User: My starting design is an antibody Fv against an EthD family reductase from Nitrososphaerota. How does it sit on the target?

Starting design: VH: EVQLQESGPSLVKPSQTLSLTCSVTGDSITFLFNSWIRKFPGNKLEYMGYIYHFGITYYHPSLKSRISITRDTSKNQYYLQLNSVTTEDTATYYCARMNLEYWGQGTSVTVSS VL: DIVLTQSPATLSVTPGDSVSLSCRASQSVGKNLHWYQQKSHESPRLLIKYASELMSGIPSRFSGSGSGTDFTLSINSVETEDFGMYFCQQSKTDPYTFGGGTKLEIK

Target: MIKLMYILKRREGMSREEFREYWLKNHAPIVLKMPKLRKYVVNVSSGDSEFDGVAELWFDTADDMNTALKSEEGRAVVKDAGNFVSKAYVLTVEEHSLL

Structure prediction before any mutation:
């Protein structure tokens, strides 16, 4: 399992409520079409913070992740992100569950 | 505020390689599409391709054998390389970002002997 | 590739006239159709995204409509700063493509 994380800031002029609504109703259905995606979690910030949310995506392998990101569906995700995201920080992580 | 600026040569000889730089300020180039577009004489626009996170690229099929788009995230710059140019590659070249919301001013490139 | 056909190629008008510019797609692009203005010696400027969403800072005299294959950019009461080229662009399918443009010029 490999996990891809996006740490997001919303577009200027968009309220936090508009950001949440767009993400869950418009963007997430696009993300779910990506090939080889095993799990997708949307984390919307619950309070005032520098960042507005965190997307988490799981794939079986790095090759599967790259296949998904190169696909037409993966490109559609990046296209649509431009509608509600101003900045993102992207990393792959090694997940350690301690419970 | 996001700003983009193209730089590179204005004259390139046939069969040579065209190399252009897009310098970006006000936002990081690590995530969304970083695109190159060109405008031919006669006002025809062509979307050449883009680079996005992890350096993944998409290229227009007609250019795929000759084009390379790369980036240097530490300089916040991305680059166009177009090999084996002909007079048909004479155009104004633009960089653009965030679904073509932000454009550079454009740089005119002539391919001539 | 999806071909976008813009008409008319040239539109000559007097300031104060209202005009409509057409863009037709060779196959459905849904609402994935965007409008740009380009004045002489300037870069393109995004006016309208997703057929009808007016960009921030664009005057309200600009509006867009359509879905599928037939799209219209409308300018109510043309002002002198509106003269120039207008392009449509589709983002439904890679490669993204542009229309051939409509030149809006003073009569």
């Amino acid at each position: 399992m490999i996990k891809l994380m996006y740490i997001l800031k919303r577009r200027e002029g968009m309220s936090r409520e508009e950001f949440r609504e767009y993400w869950l109703k418009n963007h997430a259905p696009i993300v779910l079409k990506m090939p080889k995606l095993r799990k997708y979690v949307v984390n919307v910030s619950s309070g005032d913070s520098e960042f507005d949310g965190v997307a988490e995506l799981w794939f079986d392998t790095a090759d599967d992740m790259n296949t998904a990101l190169k696909s037409e569906e993966g490109r559609a995700v990046v296209k649509d992100a431009g509608n509600f995201v101003s900045k993102a920080y992207v990393l792959t992580v090694e997940e350690h569950s301690l419970l | 505020e996001v700003q983009l600026q193209e730089s590179g040569p204005s004259l390139v000889k046939p069969s040579q390689t065209l190399s252009l730089t897009c310098s970006v300020t006000g936002d990081s180039i690590t995530f969304l599409f970083n695109s190159w577009i060109r405008k031919f004489p006669g006002n025809k626009l062509e979307y050449m391709g883009y680079i996005y996170h992890f350096g993944i690229t998409y290229y227009h099929p007609s250019l795929k054998s000759r084009i390379s788009i790369t980036r240097d995230t530490s300089k916040n710059q991305y680059y166009l390389q177009l090999n084996s140019v002909t007079t048909e590659d004479t155009a104004t070249y633009y960089c653009a970002r965030m679904n073509l919301e932000y454009w550079g001013q454009g740089t005119s490139v002539t391919v001539s002997s | 590739d999806i071909v976008l056909t813009q008409s008319p190629a040239t539109l000559s008008v007097t300031p104060g006239d209202s005009v409509s510019l057409s863009c037709r797609a060779s196959q459905s692009v849904g609402k994935n159709l965007h409008w740009y203005q380009q004045k002489s010696h300037e870069s393109p400027r995004l006016l309208i995204k997703y057929a009808s969403e007016l960009m921030s800072g664009i005057p309200s005299r600009f509006s867009g409509s359509g879905s599928g294959t037939d799209f219209t950019l409308s300018i109510n009461s043309v002002e002198t700063e509106d003269f120039g080229m207008y392009f449509c662009q589709q983002s439904k399918t890679d490669p993204y493509t542009f229309g051939g443009g409509t030149k809006l010029e003073i009569k």

Advisor: Every structure and outcome here is computed, not measured. Binder residues carry H: or L: for the heavy or light chain, target residues have no prefix, and numbering runs sequentially along each chain.

H:F31 and H:F54 lie against a largely hydrophobic patch that includes strand residues L4, Y6, A88 and V90 and helical L69. H:L32 and H:F33 rest along the helix bearing R75 and K79. R75 is surrounded by H:F33, H:Y50, H:Y52 and H:Y58 and forms a salt bridge with L:D94, while K79 makes hydrogen bonds to both chains. CDR-H3 meets the loop residue R11.

User: What does H:Y58→T do in CDR-H2?

Advisor: It is predicted to be very harmful. The tyrosine ring lies against R75, and with threonine the model finds no reliable placement for the antibody. A short, branched side chain probably cannot reach far enough to cover the arginine. The starting design remains the template, the design on which the next mutation is made.

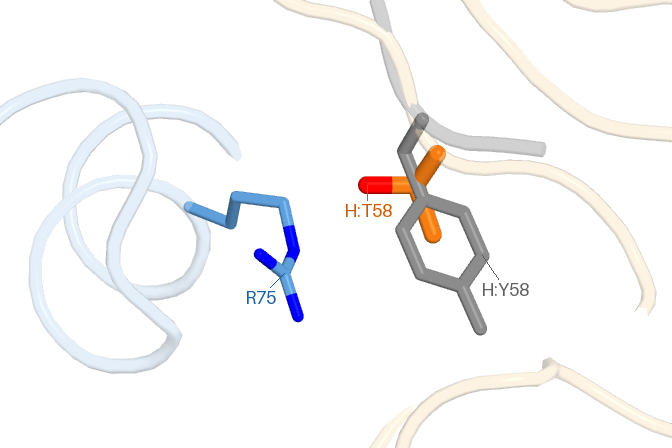
H:Y58→T beside target R75, with the variant laid onto the earlier pose, the old side chain gray, the new one orange and the target blue. Throughout, dashed lines are the polar contacts of just the one model drawn; the text follows the consensus of the predictions, so the two can differ.

User: And L:T93→K, in CDR-L3?

Advisor: Predicted affinity is about the same. The threonine only grazes E72, and the lysine finds no lasting partner, so a nearby opposite charge does not guarantee a salt bridge. The template keeps threonine.

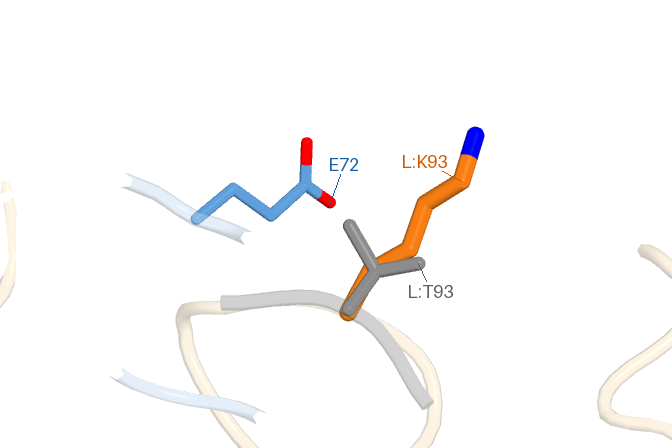
L:T93→K with target E72.

User: How does H:H53→Q fare in CDR-H2?

Advisor: This variant is superior by the score and becomes the template. Histidine hydrogen-bonds to Y6 and rests against both Y6 and L69. Glutamine keeps the bond and the packing with Y6 but lets go of L69, while H:F31 loses its contact with V85. The flexible amide may meet the tyrosine hydroxyl at a better angle, though the contacts alone do not explain the gain.

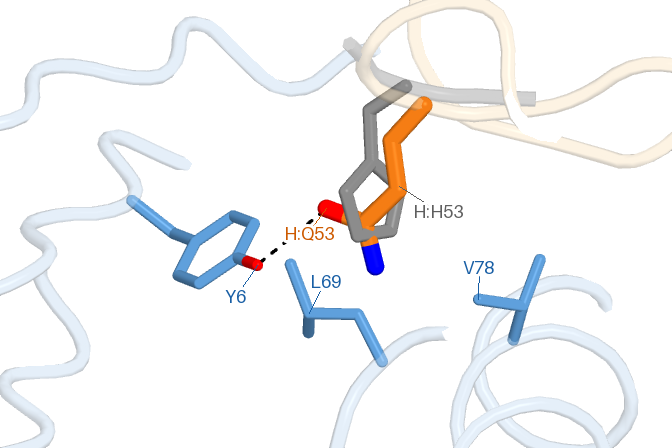
H:H53→Q among target Y6, L69 and V78.

User: What about L:S91→D in CDR-L3?

Advisor: The mutation is predicted to be beneficial. Serine holds K79 through a backbone hydrogen bond, whereas aspartate lies against the lysine and forms a salt bridge with it. L:N32 gives up its hydrogen bond to K79, and H:M98 settles against R11. Pairing the lysine's positive charge plausibly outweighs the lost bonds. The template now carries H:H53→Q/L:S91→D.

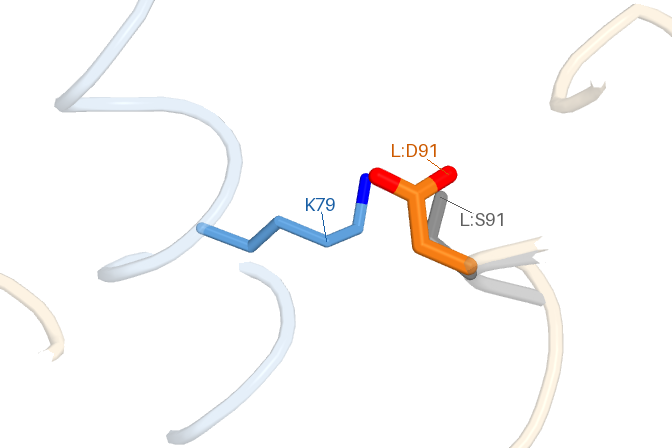
L:S91→D with target K79.

User: What happens with H:D27→V in CDR-H1?

Advisor: It is predicted to be neutral and is not kept. Either residue only brushes S86, suggesting that charge matters little at this edge. Packing shifts elsewhere, with H:F31 trading A81 for V90, for example, but to no net effect.

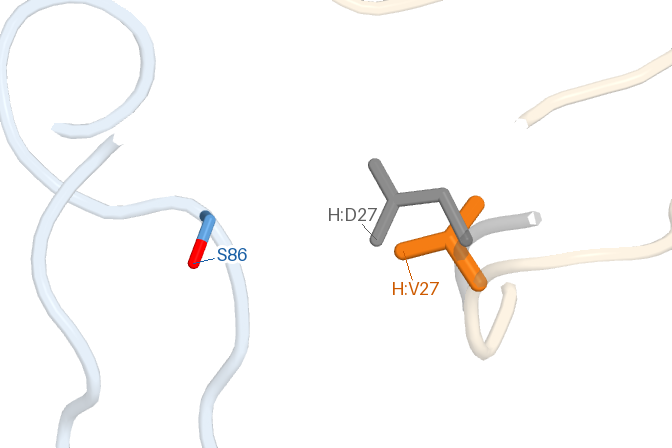
H:D27→V near target S86.

User: And H:T30→E, in the same loop?

Advisor: By the model, the variant is about as likely to bind as the template, which stays unchanged. Threonine skims A88, and the longer glutamate also reaches Y89 and V90, just as lightly. H:F31 and H:Q53 pick up contacts with V90 and L69, perhaps offsetting the loss of the L:D91 salt bridge and of a contact between H:Q53 and V78.

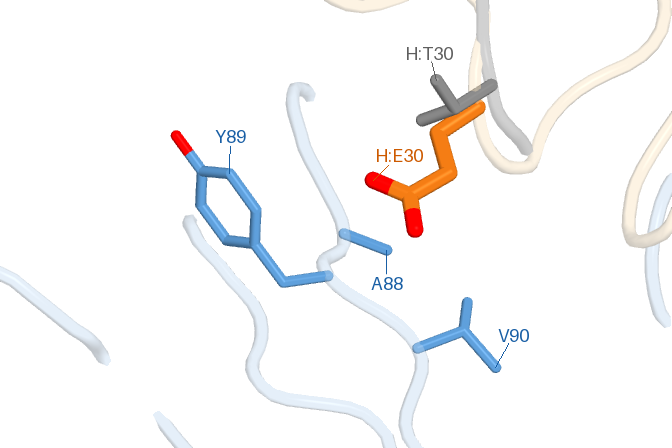
H:T30→E alongside target A88, Y89 and V90.

User: What does H:L32→G do, also in CDR-H1?

Advisor: Predicted affinity is much lower, so leucine stays. It sits over A81 and G82, where small residues leave the helix surface open to close packing. Glycine has no side chain to cover that spot and makes only faint contact with V78. H:Y50 also stops packing against R75, and H:M98 against R11, suggesting that the disturbance spreads.

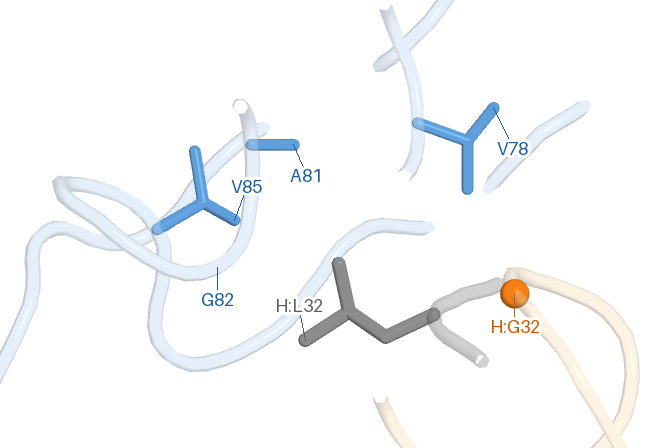
H:L32→G with target V78, A81, G82 and V85.

User: How about L:Y50→S in CDR-L2?

Advisor: The change is predicted to be harmless, though it is not adopted. Tyrosine lies against N83 and hydrogen-bonds to it, while serine has no stable contact. New hydrogen bonds from L:K49 to N83 and from L:N32 to K79 may make up the difference.

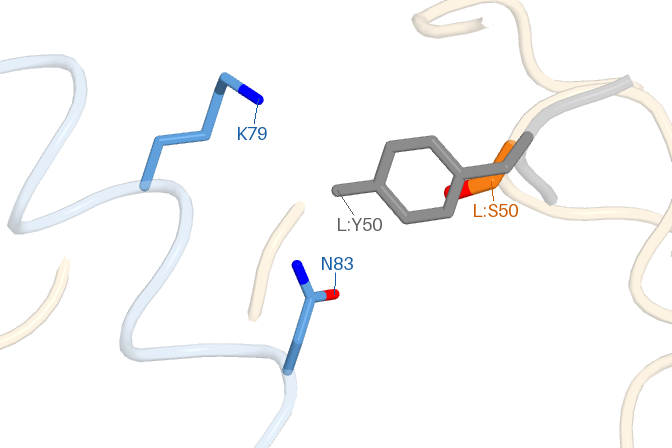
L:Y50→S with target K79 and N83.

User: Back in CDR-H1, what comes of H:L32→Y?

Advisor: That variant is far inferior by the score and is dropped. The snug fit on A81 and G82 gives way to glancing contacts scattered from V78 to S86. H:Y50 and H:Y52 lose their packing on R75, although H:G26 gains a backbone hydrogen bond to K87 and H:F54 reaches M65 and T92. The ring seems too bulky to seat here, so together with glycine it points to a need for intermediate size.

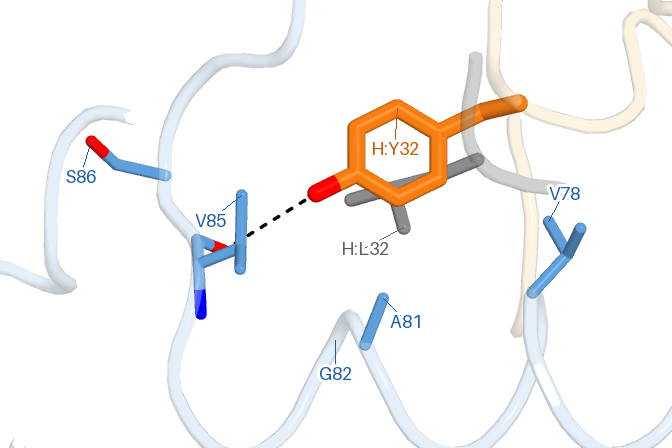
H:L32→Y with target V78, A81, G82, V85 and S86.

User: What is the effect of L:D94→G in CDR-L3?

Advisor: It is predicted to be strongly deleterious, and the template keeps aspartate. The salt bridge to R75 disappears, with no steady contact in its place. H:Y52 and H:Y58 also come away from R75, so the aspartate probably both balances the arginine's charge and positions it among the rings.

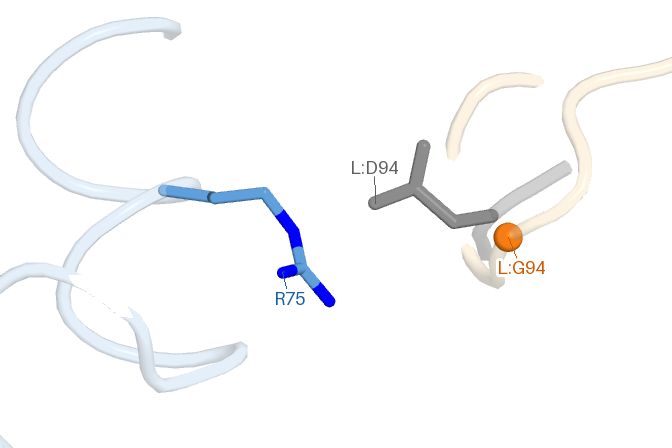
L:D94→G with target R75.

User: And next door, L:T93→N?

Advisor: The score is essentially level, so threonine stays. Asparagine turns a marginal contact with E72 into a hydrogen bond, while H:Q53 slips off V78. A bond at the rim may bring little because water can satisfy the same groups.

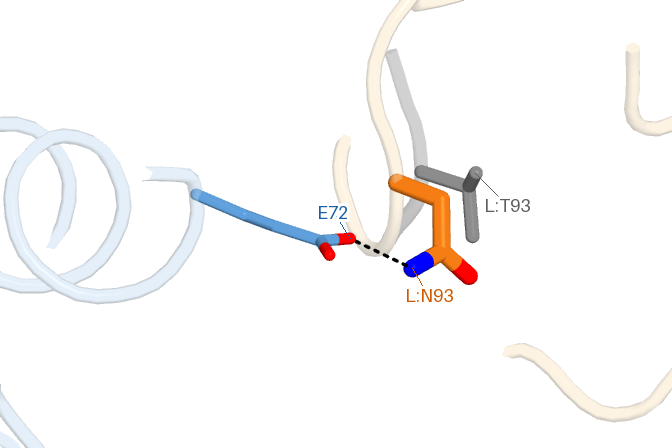
L:T93→N with target E72.

User: How does H:F33→L turn out in CDR-H1?

Advisor: The variant is less likely to bind, by the model, and is set aside. Phenylalanine spans R75, V78 and K79 along one face of the helix. Leucine holds V78 and K79 but misses R75, and H:F54 loses touch with target L4. Hydrophobic character apparently does only part of the job without the breadth of the ring.

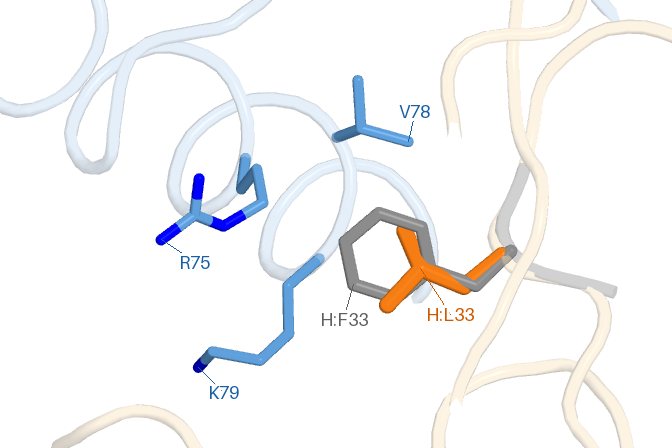
H:F33→L with target R75, V78 and K79.

User: What about L:Y50→Q in CDR-L2?

Advisor: Predicted affinity hardly moves, and the template is unchanged. Like serine, glutamine gives up the tyrosine's contacts with N83, and L:N32 again bonds to K79. With both replacements tolerated, the ring looks dispensable despite its place in the interface.

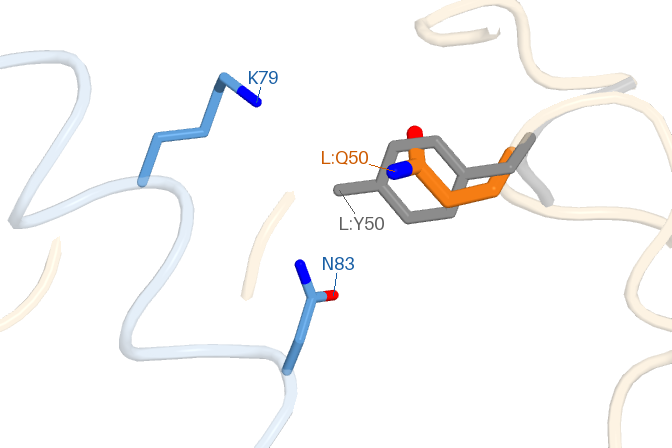
L:Y50→Q with target K79 and N83.

User: In CDR-H3, what does H:M98→D do?

Advisor: It is predicted to be highly harmful and is not carried forward. Methionine lies against R11, whereas aspartate scarcely reaches it and forms no salt bridge. H:Y58 also loses R75. L:K49 moves away from the like charge of R11 and bonds to N83, but that does not rescue the variant. A likely cost is placing a short, charged side chain where a long, nonpolar one fits.

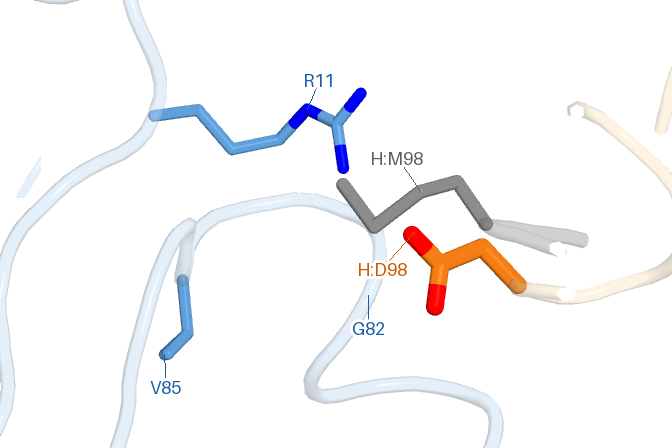
H:M98→D with target R11, G82 and V85.

User: How does L:D94→Q compare with the template?

Advisor: It is inferior by the score, so aspartate remains in this CDR-L3 position. The neutral amide cannot form the salt bridge and only brushes R75. H:Y50 loses both its hydrogen bond and its packing with that arginine, and H:Y52 its packing, despite new light-chain contacts with K79 and N83. The penalty is smaller than with glycine, but both results suggest that the negative charge matters.

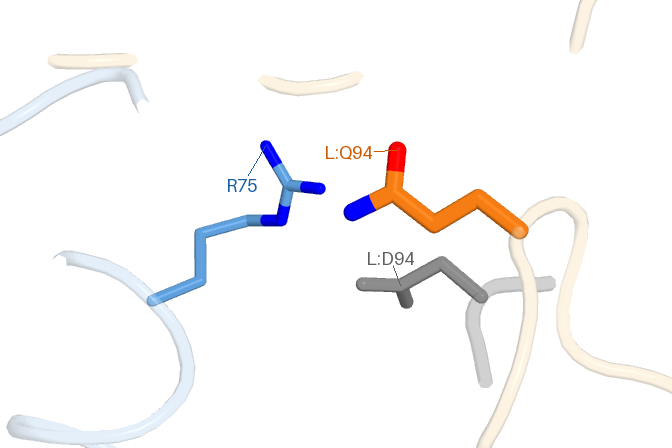
L:D94→Q with target R75.

User: What happens with H:F33→E in CDR-H1?

Advisor: By the model, this variant is far less likely to bind, and phenylalanine stays. Glutamate does form a salt bridge with R75, but the packing across R75, V78 and K79 is gone and the antibody adopts a different pose. A charge pair appears to be a poor substitute for nonpolar cover on this part of the helix.

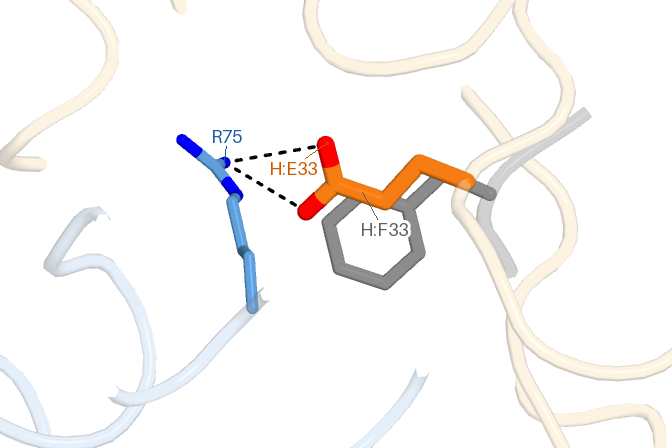
H:F33→E with target R75, the old binder laid onto the new pose.

User: And H:Y58→L in CDR-H2?

Advisor: This mutation is predicted to be neutral, leaving the template as it is. Leucine rests against R75 as tyrosine does, and L:D91 adds a backbone hydrogen bond to K79. Set beside threonine, it suggests that the position needs enough nonpolar reach to meet the arginine, with or without a ring.

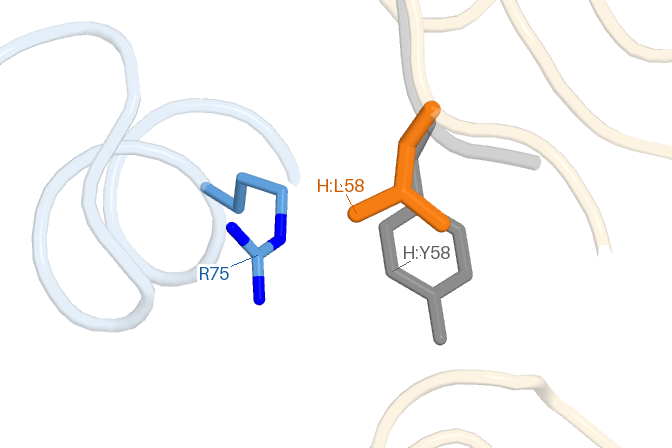
H:Y58→L with target R75.

User: What does H:F31→N do in CDR-H1?

Advisor: Predicted affinity is far lower, and the mutation is discarded. Phenylalanine nestles against Y6, A81 and A88, bridging the strands and the helix. With asparagine there is no dependable pose from which to read contacts. A small polar amide presumably cannot fill that hydrophobic space.

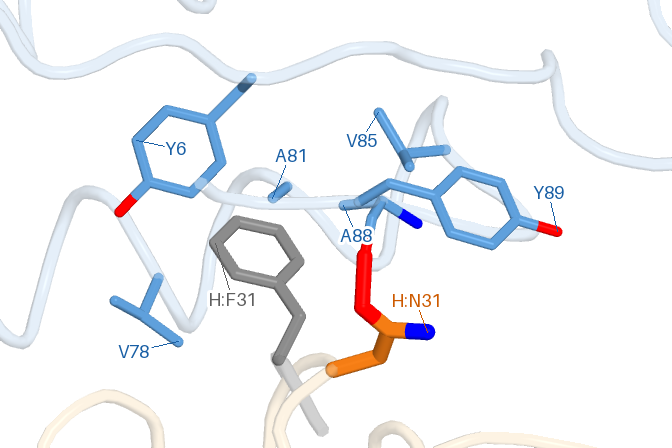
H:F31→N among target Y6, V78, A81, V85, A88 and Y89.

User: Which design is best overall?

Advisor: The template carrying H:H53→Q/L:S91→D, which is far superior to the start by the score and has a confidently predicted interface. In it, H:Q53 touches V78 as well as Y6, and L:Y96 joins L:D91 against K79.

Final design: VH: EVQLQESGPSLVKPSQTLSLTCSVTGDSITFLFNSWIRKFPGNKLEYMGYIYQFGITYYHPSLKSRISITRDTSKNQYYLQLNSVTTEDTATYYCARMNLEYWGQGTSVTVSS VL: DIVLTQSPATLSVTPGDSVSLSCRASQSVGKNLHWYQQKSHESPRLLIKYASELMSGIPSRFSGSGSGTDFTLSINSVETEDFGMYFCQQDKTDPYTFGGGTKLEIK

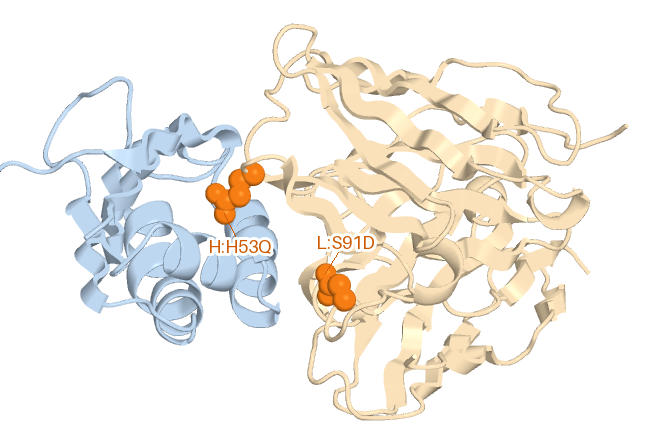
The whole final complex, with the target pale blue, the binder pale orange and the side chains from H:H53→Q/L:S91→D as orange spheres.

User: So what does this target want from a binder?

Advisor: The predictions favor acidic partners for the two basic residues on the helix, L:D94 for R75 and L:D91 for K79, with nonpolar packing around them. That means a broad ring at H:F33 and a side chain with reach, tyrosine or leucine, at H:Y58. They also favor a large hydrophobic residue at H:F31, a medium one at H:L32 over A81 and G82, methionine over aspartate at H:M98, and glutamine over histidine at H:Q53 beside Y6.

H:D27, H:T30, L:Y50 and L:T93 tolerate the substitutions tried, with no predicted gain. The changes to avoid, by the model, are removing the charge of L:D94, making H:L32 much smaller or larger, and replacing the packing side chains of H:F31, H:F33, H:Y58 or H:M98 with smaller polar or acidic ones, even where a target arginine lies close by.